The target was a BFN domain-containing protein.

Target sequence: MLIEMKVEGLLFDPRSGMYILLLQQVDGEETLPIWIGKPEADSIALALGKVLTPRPLTHDLIKNILDELEVRITKVVITDLIDNTYYALIYTHDGIREKTIDSRPSDAVAIALRVQAPIFVEEGIFELRKADELEEWLKNLKPEDFGNIM

Starting nanobody (VHH), numbered sequentially along its chain: EVQLLESGGGEVQPGGSLRLSCAASGFTFKWVMMSWYRQAPGKQREWVSTITIGGVTYYAESVKGRFTISRDNAKNTLYLQMSSLRAEDTAVYYCAAKLFLVAVPAKIYDDNAGYWGQGTLVTVKP

Backbone model:
Amino acid sequence: MLIEMKVEGLLFDPRSGMYILLLQQVDGEETLPIWIGKPEADSIALALGKVLTPRPLTHDLIKNILDELEVRITKVVITDLIDNTYYALIYTHDGIREKTIDSRPSDAVAIALRVQAPIFVEEGIFELRKADELEEWLKNLKPEDFGNIM
Amino acid sequence: EVQLLESGGGEVQPGGSLRLSCAASGFTFKWVMMSWYRQAPGKQREWVSTITIGGVTYYAESVKGRFTISRDNAKNTLYLQMSSLRAEDTAVYYCAAKLFLVAVPAKIYDDNAGYWGQGTLVTVKP
Repeated sequence: MLIEMKVEGLLFDPRSGMYILLLQQVDGEETLPIWIGKPEADSIALALGKVLTPRPLTHDLIKNILDELEVRITKVVITDLIDNTYYALIYTHDGIREKTIDSRPSDAVAIALRVQAPIFVEEGIFELRKADELEEWLKNLKPEDFGNIM
Repeated sequence: EVQLLESGGGEVQPGGSLRLSCAASGFTFKWVMMSWYRQAPGKQREWVSTITIGGVTYYAESVKGRFTISRDNAKNTLYLQMSSLRAEDTAVYYCAAKLFLVAVPAKIYDDNAGYWGQGTLVTVKP
């Protein structure tokens, strides 16, 4: 069963130097935090902020290539969690048949935001992941992780 | 634009209580770490208390057991309940925000930014 998600936001994790992509269930209570790298986080941030760049960046170029080939992205799905790695599929349709493309969740989300495709998670992911991972991350932040606000 | 506005300061007798408020706007409040600092006349600004986005609280040793930090995410407001006030608590109190939040729909933030309010004066009469 596919659960529709939306991007709630991105957080910076000062302990790892990575970024946290927060997915929130549409009309529901489930959340899914995914740690991602800076280049993918920057791309997602630009899409969320609807920032236009003078030249197409990588995810813009991927969208443009698919548009030129008349291939539509119909959805992206976060499908598996294996050895602490999330897997995703980008679903495409060329007017004749549906195909899937293996992807990192970060790339799939970056592309989905640009083409306004819906984002889903397989229901089983919520049974495989640690349910309180974000809360544990918050509890493990120390005063020194907060830095000097001044 | 991020804005923090403190209120609730005033004069109080020793042993009295005050509740400070900090109204926040311009960011998604629930994803921001909030703190209170204070600065007494002629002294350096000092940390008082912090509340994380998960609601975990931390206190400076000088205020433990007397001050309680809390937040109301529905009202975008940070609070500091001060009780058993002493003369040494006299200071301008500032709220501060540290954004770990990088982006939300329609908005991007500086991922290393910190923000301060204008302060509210608390005077504990001798």

All structures and binding effects described here were predicted by computation, and none was measured.

## Candidate 1: V104F

Binder V104, in CDR3, only grazed target E8, G9 and L48. The verdict on V104F was that it was predicted to bind worse than the starting design, which remained the incumbent. No reliable pose emerged, so crowding by the larger ring was only a possible explanation.

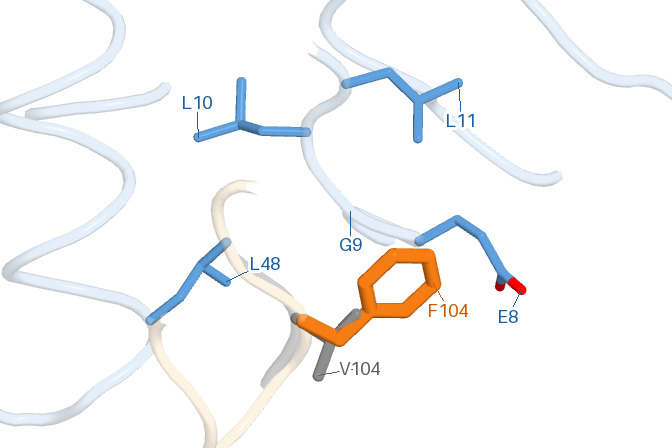
V104F beside target E8, G9, L10, L11 and L48, with the old side chain gray, the new one orange and target residues blue. These views use one predicted model apiece and draw its polar contacts as dashes; the text counts only contacts that most of the models share.

## Candidate 2: K30R, W31V, G54K, L101I

In CDR1, K30 formed a salt bridge with target E8, while W31 hydrogen-bonded to E8 and lay against E8, L11, L22 and L134. CDR2's G54 brushed target L138, and CDR3's L101 rested on target L11. It seemed that these swaps left predicted affinity lower, and they were dropped. The candidate could not be placed reliably. Shrinking W31 may have uncovered the target's leucine patch, but no swap was tested alone.

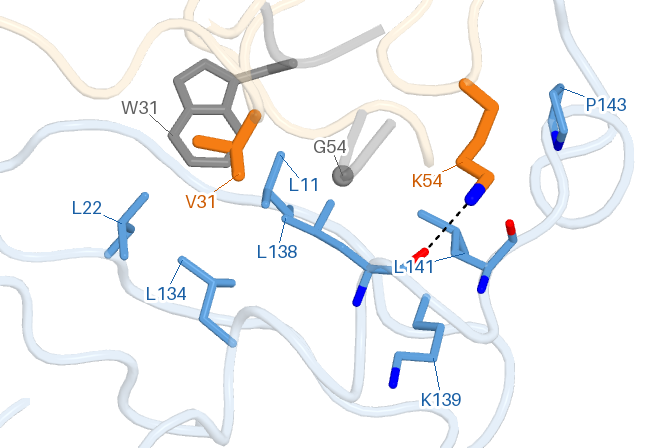
W31V and G54K with target L11, L22, L134, L138 and K139.

## Candidate 3: F100L

F100, in CDR3, made a backbone hydrogen bond with target F12 and leaned against P14 and F146. Probably, going by the prediction, F100L left the binder holding more tightly, and this candidate became the incumbent.

Leucine kept the backbone bond and the F146 contact, and met target W137 instead of P14. Binder W31 gained contact with target L138 and binder T50 with target P143, while binder Y58 lost its hydrogen bond to the target's L141 backbone. A smaller, branched side chain may have fitted better among the target's aromatic rings.

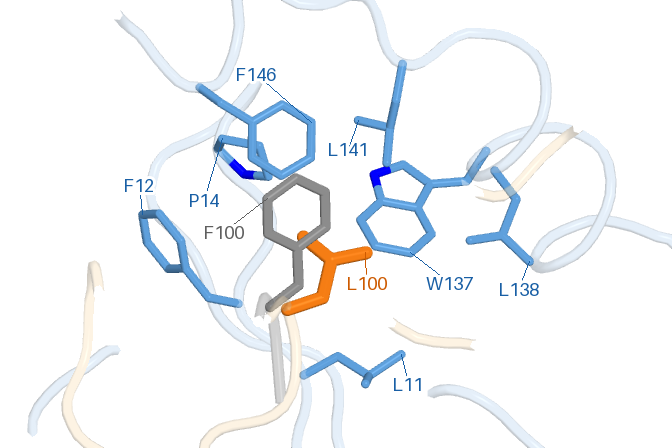
F100L among target F12, P14, W137 and F146.

## Candidate 4: I53P

I53, in CDR2, sat against L138 on a target helix. As for I53P, it was predicted to bind better and was carried forward. Proline retained L138 and also reached target F146. Its ring restricts the backbone, which may have steadied CDR2 while still offering a nonpolar surface.

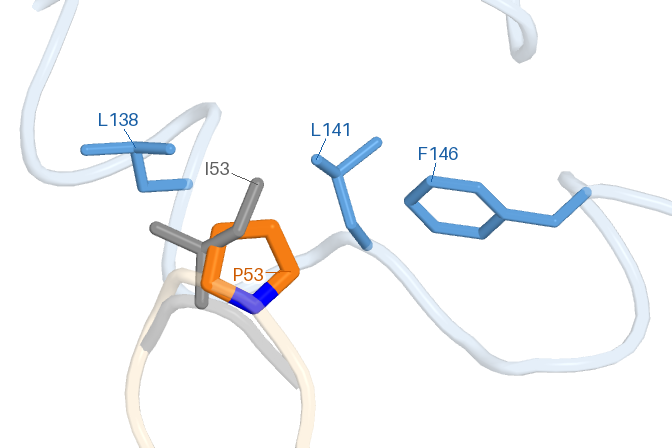
I53P next to target L138, L141 and F146.

## Candidate 5: T50S

CDR2's T50 rested on target P143. It seemed that T50S left predicted affinity about where it was, so threonine stayed. Serine still met P143, suggesting that threonine's methyl group was dispensable. Binder V56 and Y58 gained contacts with target K139 and K142, respectively, and binder W116 hydrogen-bonded to the target's M150 backbone, without evident net benefit.

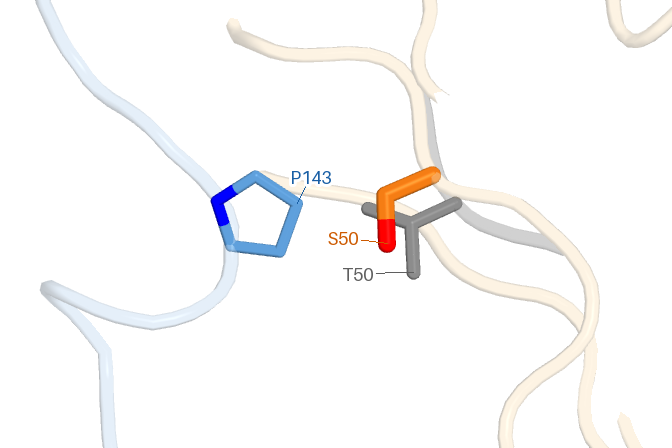
T50S beside target P143.

## Candidate 6: P105N

P105, in CDR3, made only glancing contact with target V7, E8 and L48. P105N probably left the binder holding less tightly, as modelled, and was set aside. Asparagine merely skimmed E8, and binder I108 lost contact with target A45. The short polar side chain may have shifted this stretch of loop, though the contacts did not settle the cause.

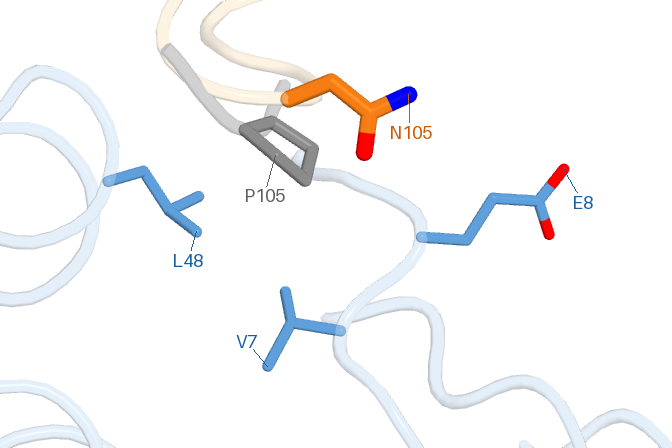
P105N near target V7, E8 and L48.

## Candidate 7: T52N

CDR2's T52 scarcely reached target L141 and P143. The upshot for T52N was better predicted binding, and the swap joined the incumbent.

Asparagine hydrogen-bonded to the backbone of target L138, K139 and L141 and lay against K139. Binder M33 and P53 gained target L141 while losing P143 and F146, respectively. Binder W47 picked up target P143, and binder L100 lost a contact with target P14. Backbone carbonyls at the end of a helix often lack partners, and asparagine's amide likely reached them where threonine's hydroxyl could not.

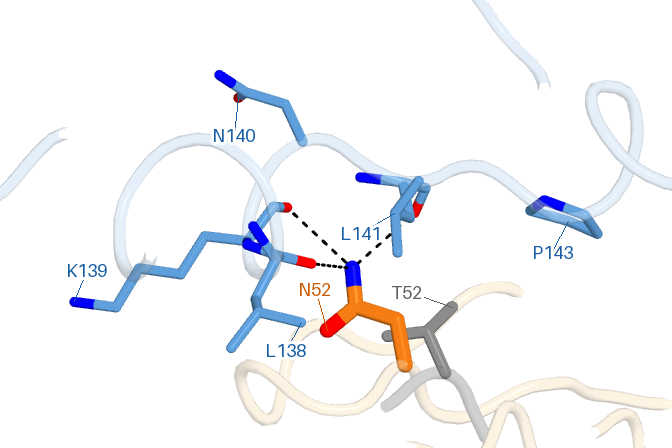
T52N with target L138, K139, N140, L141 and P143.

## Candidate 8: S35R, N52D, V104I, P105R

CDR1's S35 brushed target M150, and N52 bonded to the target backbone at L138, K139 and L141. In CDR3, V104 grazed target E8, G9 and L48, while P105 sat on L48. These swaps appeared to leave predicted affinity far lower, and none was kept.

No dependable pose was obtained, and the swaps' effects could not be separated. Aspartate lacks asparagine's hydrogen-bond donor and could have repelled the backbone carbonyls, while the arginines added bulk and charge near nonpolar residues.

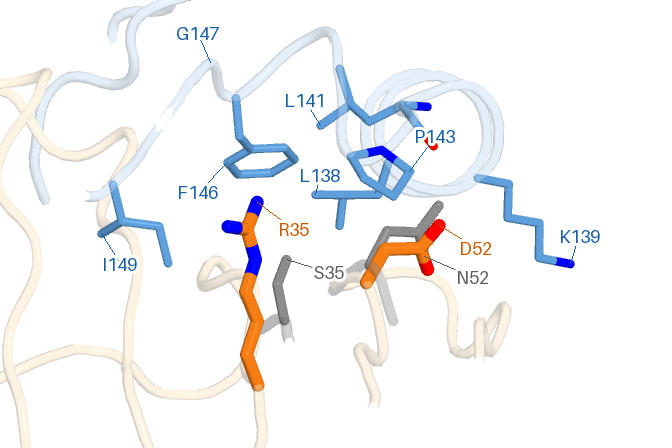
N52D and S35R with target L138, K139, L141, F146 and I149.

## Candidate 9: G114I

G114, late in CDR3, had no lasting contact with the target. Probably, by the computed result, G114I left the binder holding about as tightly, and glycine stayed. Isoleucine found no steady partner either, so its added nonpolar surface apparently went unused.

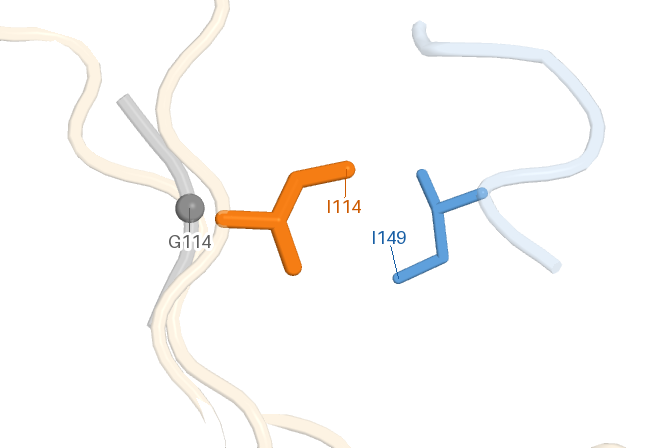
G114I with target I149.

## Candidate 10: V56W

V56, in CDR2, lay against target K139. The story with V56W was worse predicted binding, so the incumbent stood. Tryptophan still touched K139, but binder N52 no longer nestled against that residue. The bulky indole may have disturbed the asparagine's fit at the helix end.

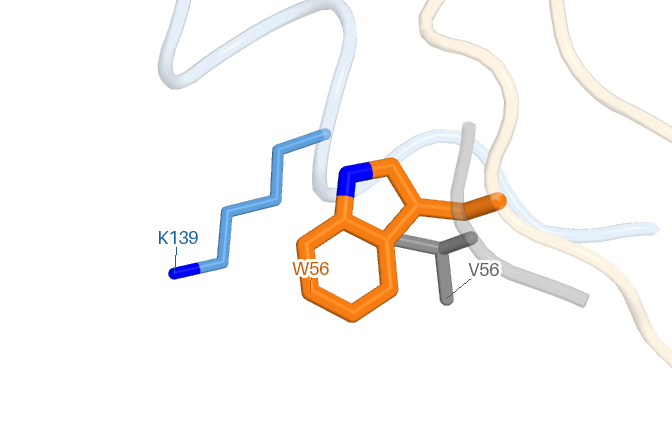
V56W beside target K139.

## Candidate 11: A106G

CDR3's A106 shared a backbone hydrogen bond with target L48. It seemed that A106G left expected affinity essentially unchanged, and the incumbent was retained. Glycine made the same bond, which needs no side chain, so the methyl group likely contributed little.

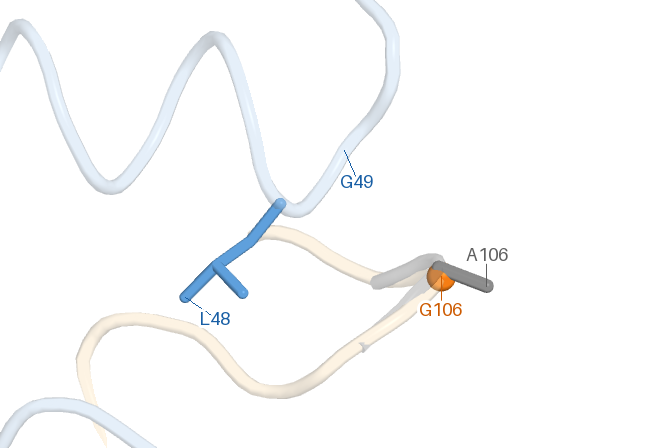
A106G near target L48 and G49.

## Candidate 12: W31V, M33F, L100W, I108L

In CDR1, W31 covered target L11, L22, L134 and L138, and M33 touched target L141, K142 and F146. In CDR3, L100 bonded to the target's F12 backbone and met W137, L141 and F146, while I108 rested on target A45 and G49. In all likelihood these swaps left the binder holding far less tightly, as predicted, and they were discarded.

The binding pose was uncertain. Larger rings at binder positions 33 and 100 may have competed for space around target L141 and F146, but no single swap could be blamed.

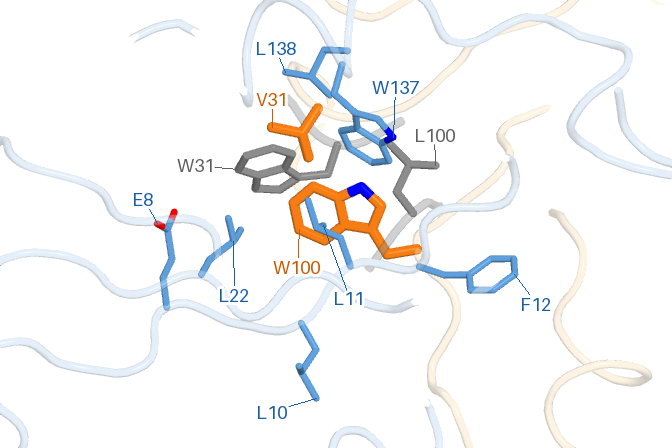
L100W and W31V, laid onto the incumbent's pose, with target L11, F12, L22, W137 and L138.

## Candidate 13: G114Y

Binder G114 still lacked a steady target partner. The verdict on G114Y was about the same predicted binding, and it was not adopted. Tyrosine hydrogen-bonded to the target's F146 backbone and leaned on I149. These additions brought no clear gain, perhaps because holding the side chain in place offset them.

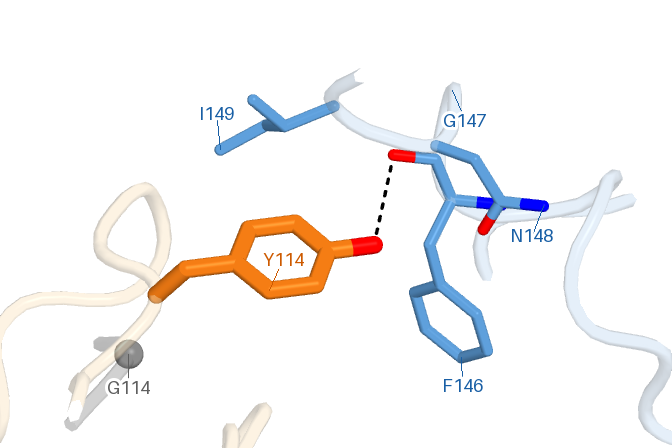
G114Y alongside target F146, G147, N148 and I149.

## Candidate 14: W31V, T50M, N52I, K107L

Binder W31 covered the target's leucine patch, T50 touched target P143, and N52 bonded to the target's helix end. CDR3's K107 skimmed target L48 and G49. It appeared that the combination left predicted affinity far lower, and the incumbent stayed.

V31 kept target L11 and L138 but lost L22 and L134. I52 touched target F146 and made none of asparagine's hydrogen bonds. M50 added target M150, while L107 remained peripheral. Neighboring contacts also shifted: binder M33 traded target L141 for I149, and binder V56 left target K139. The lost bonds and reduced leucine coverage were plausible causes, though neither was isolated.

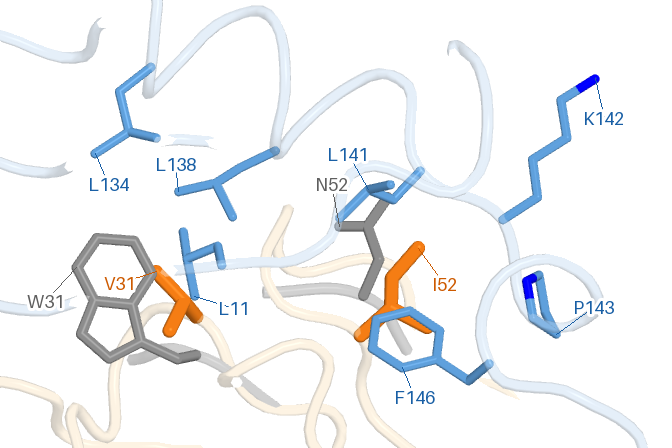
N52I and W31V with target L11, L134, L138, L141 and F146.

## Candidate 15: G114A

This swap added a methyl group at binder G114, which had no persistent target contact. Probably, G114A left the modelled binder holding just about as tightly, and glycine remained. Alanine made no steady contact either. Together with isoleucine and tyrosine, it suggested a position largely indifferent to side-chain size.

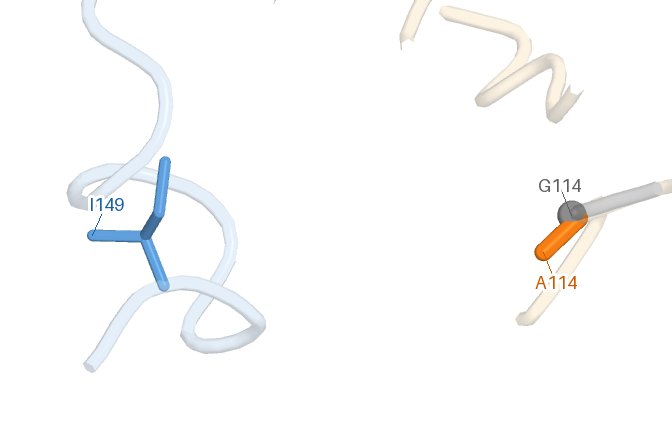
G114A with target I149.

## Candidate 16: W31Y, V32A, A106G, D111P

Binder W31 lay over target L11, L22, L134 and L138, and A106 bonded to the target's L48 backbone. Neither V32 in CDR1 nor D111 in CDR3 touched the target consistently in the incumbent. The upshot for this candidate was better predicted binding, and all its swaps were carried forward.

Y31 retained those leucines except L134, G106 kept the backbone bond, and A32 had no steady partner. P111 met target F12. Binder L101 gained target G9 and L10, and side contact with L10 passed from binder V102 to A103. Proline may have stiffened CDR3 while tyrosine preserved aromatic coverage, but credit could not be assigned: only A106G had been tried alone, with little effect.

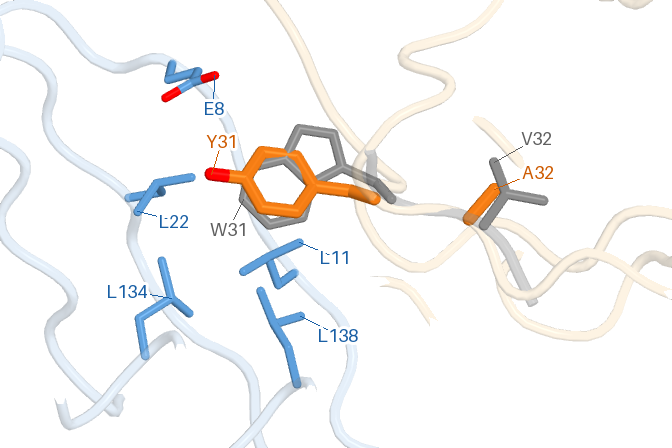
W31Y and V32A with target E8, L11, L22, L134 and L138.

## Candidate 17: P105Q

Binder P105 rested against target L48. It seemed that P105Q left predicted affinity roughly where it was, and proline stayed. Glutamine only brushed target L48 and K50, and binder M33 lost target K142. Proline thus appeared nonessential, but the contacts did not explain why glutamine was tolerated when asparagine, in an earlier incumbent, was not.

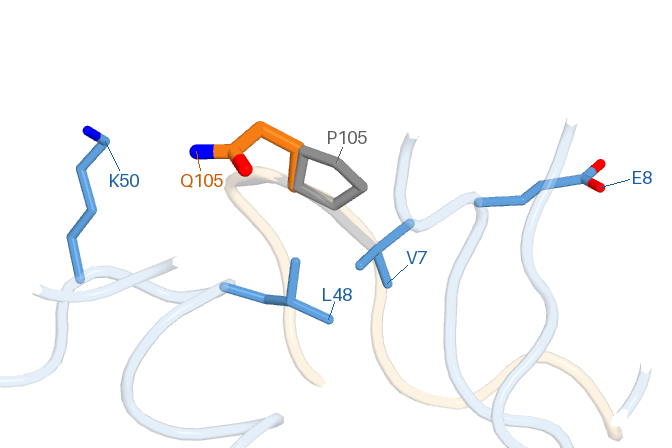
P105Q near target V7, E8, L48 and K50.

## The final design

Candidate 16 ranked best overall and was predicted to bind far better than the start. It carried W31Y, V32A, T52N, I53P, F100L, A106G and D111P.

Final sequence: EVQLLESGGGEVQPGGSLRLSCAASGFTFKYAMMSWYRQAPGKQREWVSTINPGGVTYYAESVKGRFTISRDNAKNTLYLQMSSLRAEDTAVYYCAAKLLLVAVPGKIYDPNAGYWGQGTLVTVKP

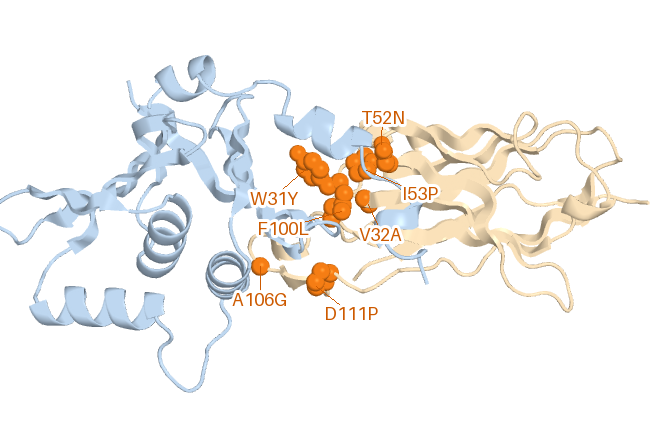
The final complex, with the target pale blue, the binder pale orange and side chains that differ from the start shown as orange spheres.

## What the predictions favored

The predictions favored a CDR3 whose backbone paired with the target strand at L10 and F12, through binder positions 100, 102 and 103, and with target L48 through position 106, where alanine or glycine served. Nonpolar contacts surrounded these bonds: binder I108 on target A45 and G49, M33 on target L141 and F146, and framework W116 on target I149 and M150.

The clearest side-chain preferences came from single swaps. Leucine outranked phenylalanine at binder position 100, beside target W137 and F146. Proline suited position 53, against target L138, and asparagine suited position 52, where it could donate hydrogen bonds to the helix end. An aromatic residue at 31 seemed to suit the leucine patch, although that evidence, like the case for proline at 111, came only from combined swaps. Position 114 was permissive, and position 50 accepted serine.

The predictions argued against tryptophan at binder position 56, phenylalanine at 104 and asparagine at 105. They also disfavored combinations that shrank 31 to valine, put large rings at both 33 and 100, or removed the amide at 52.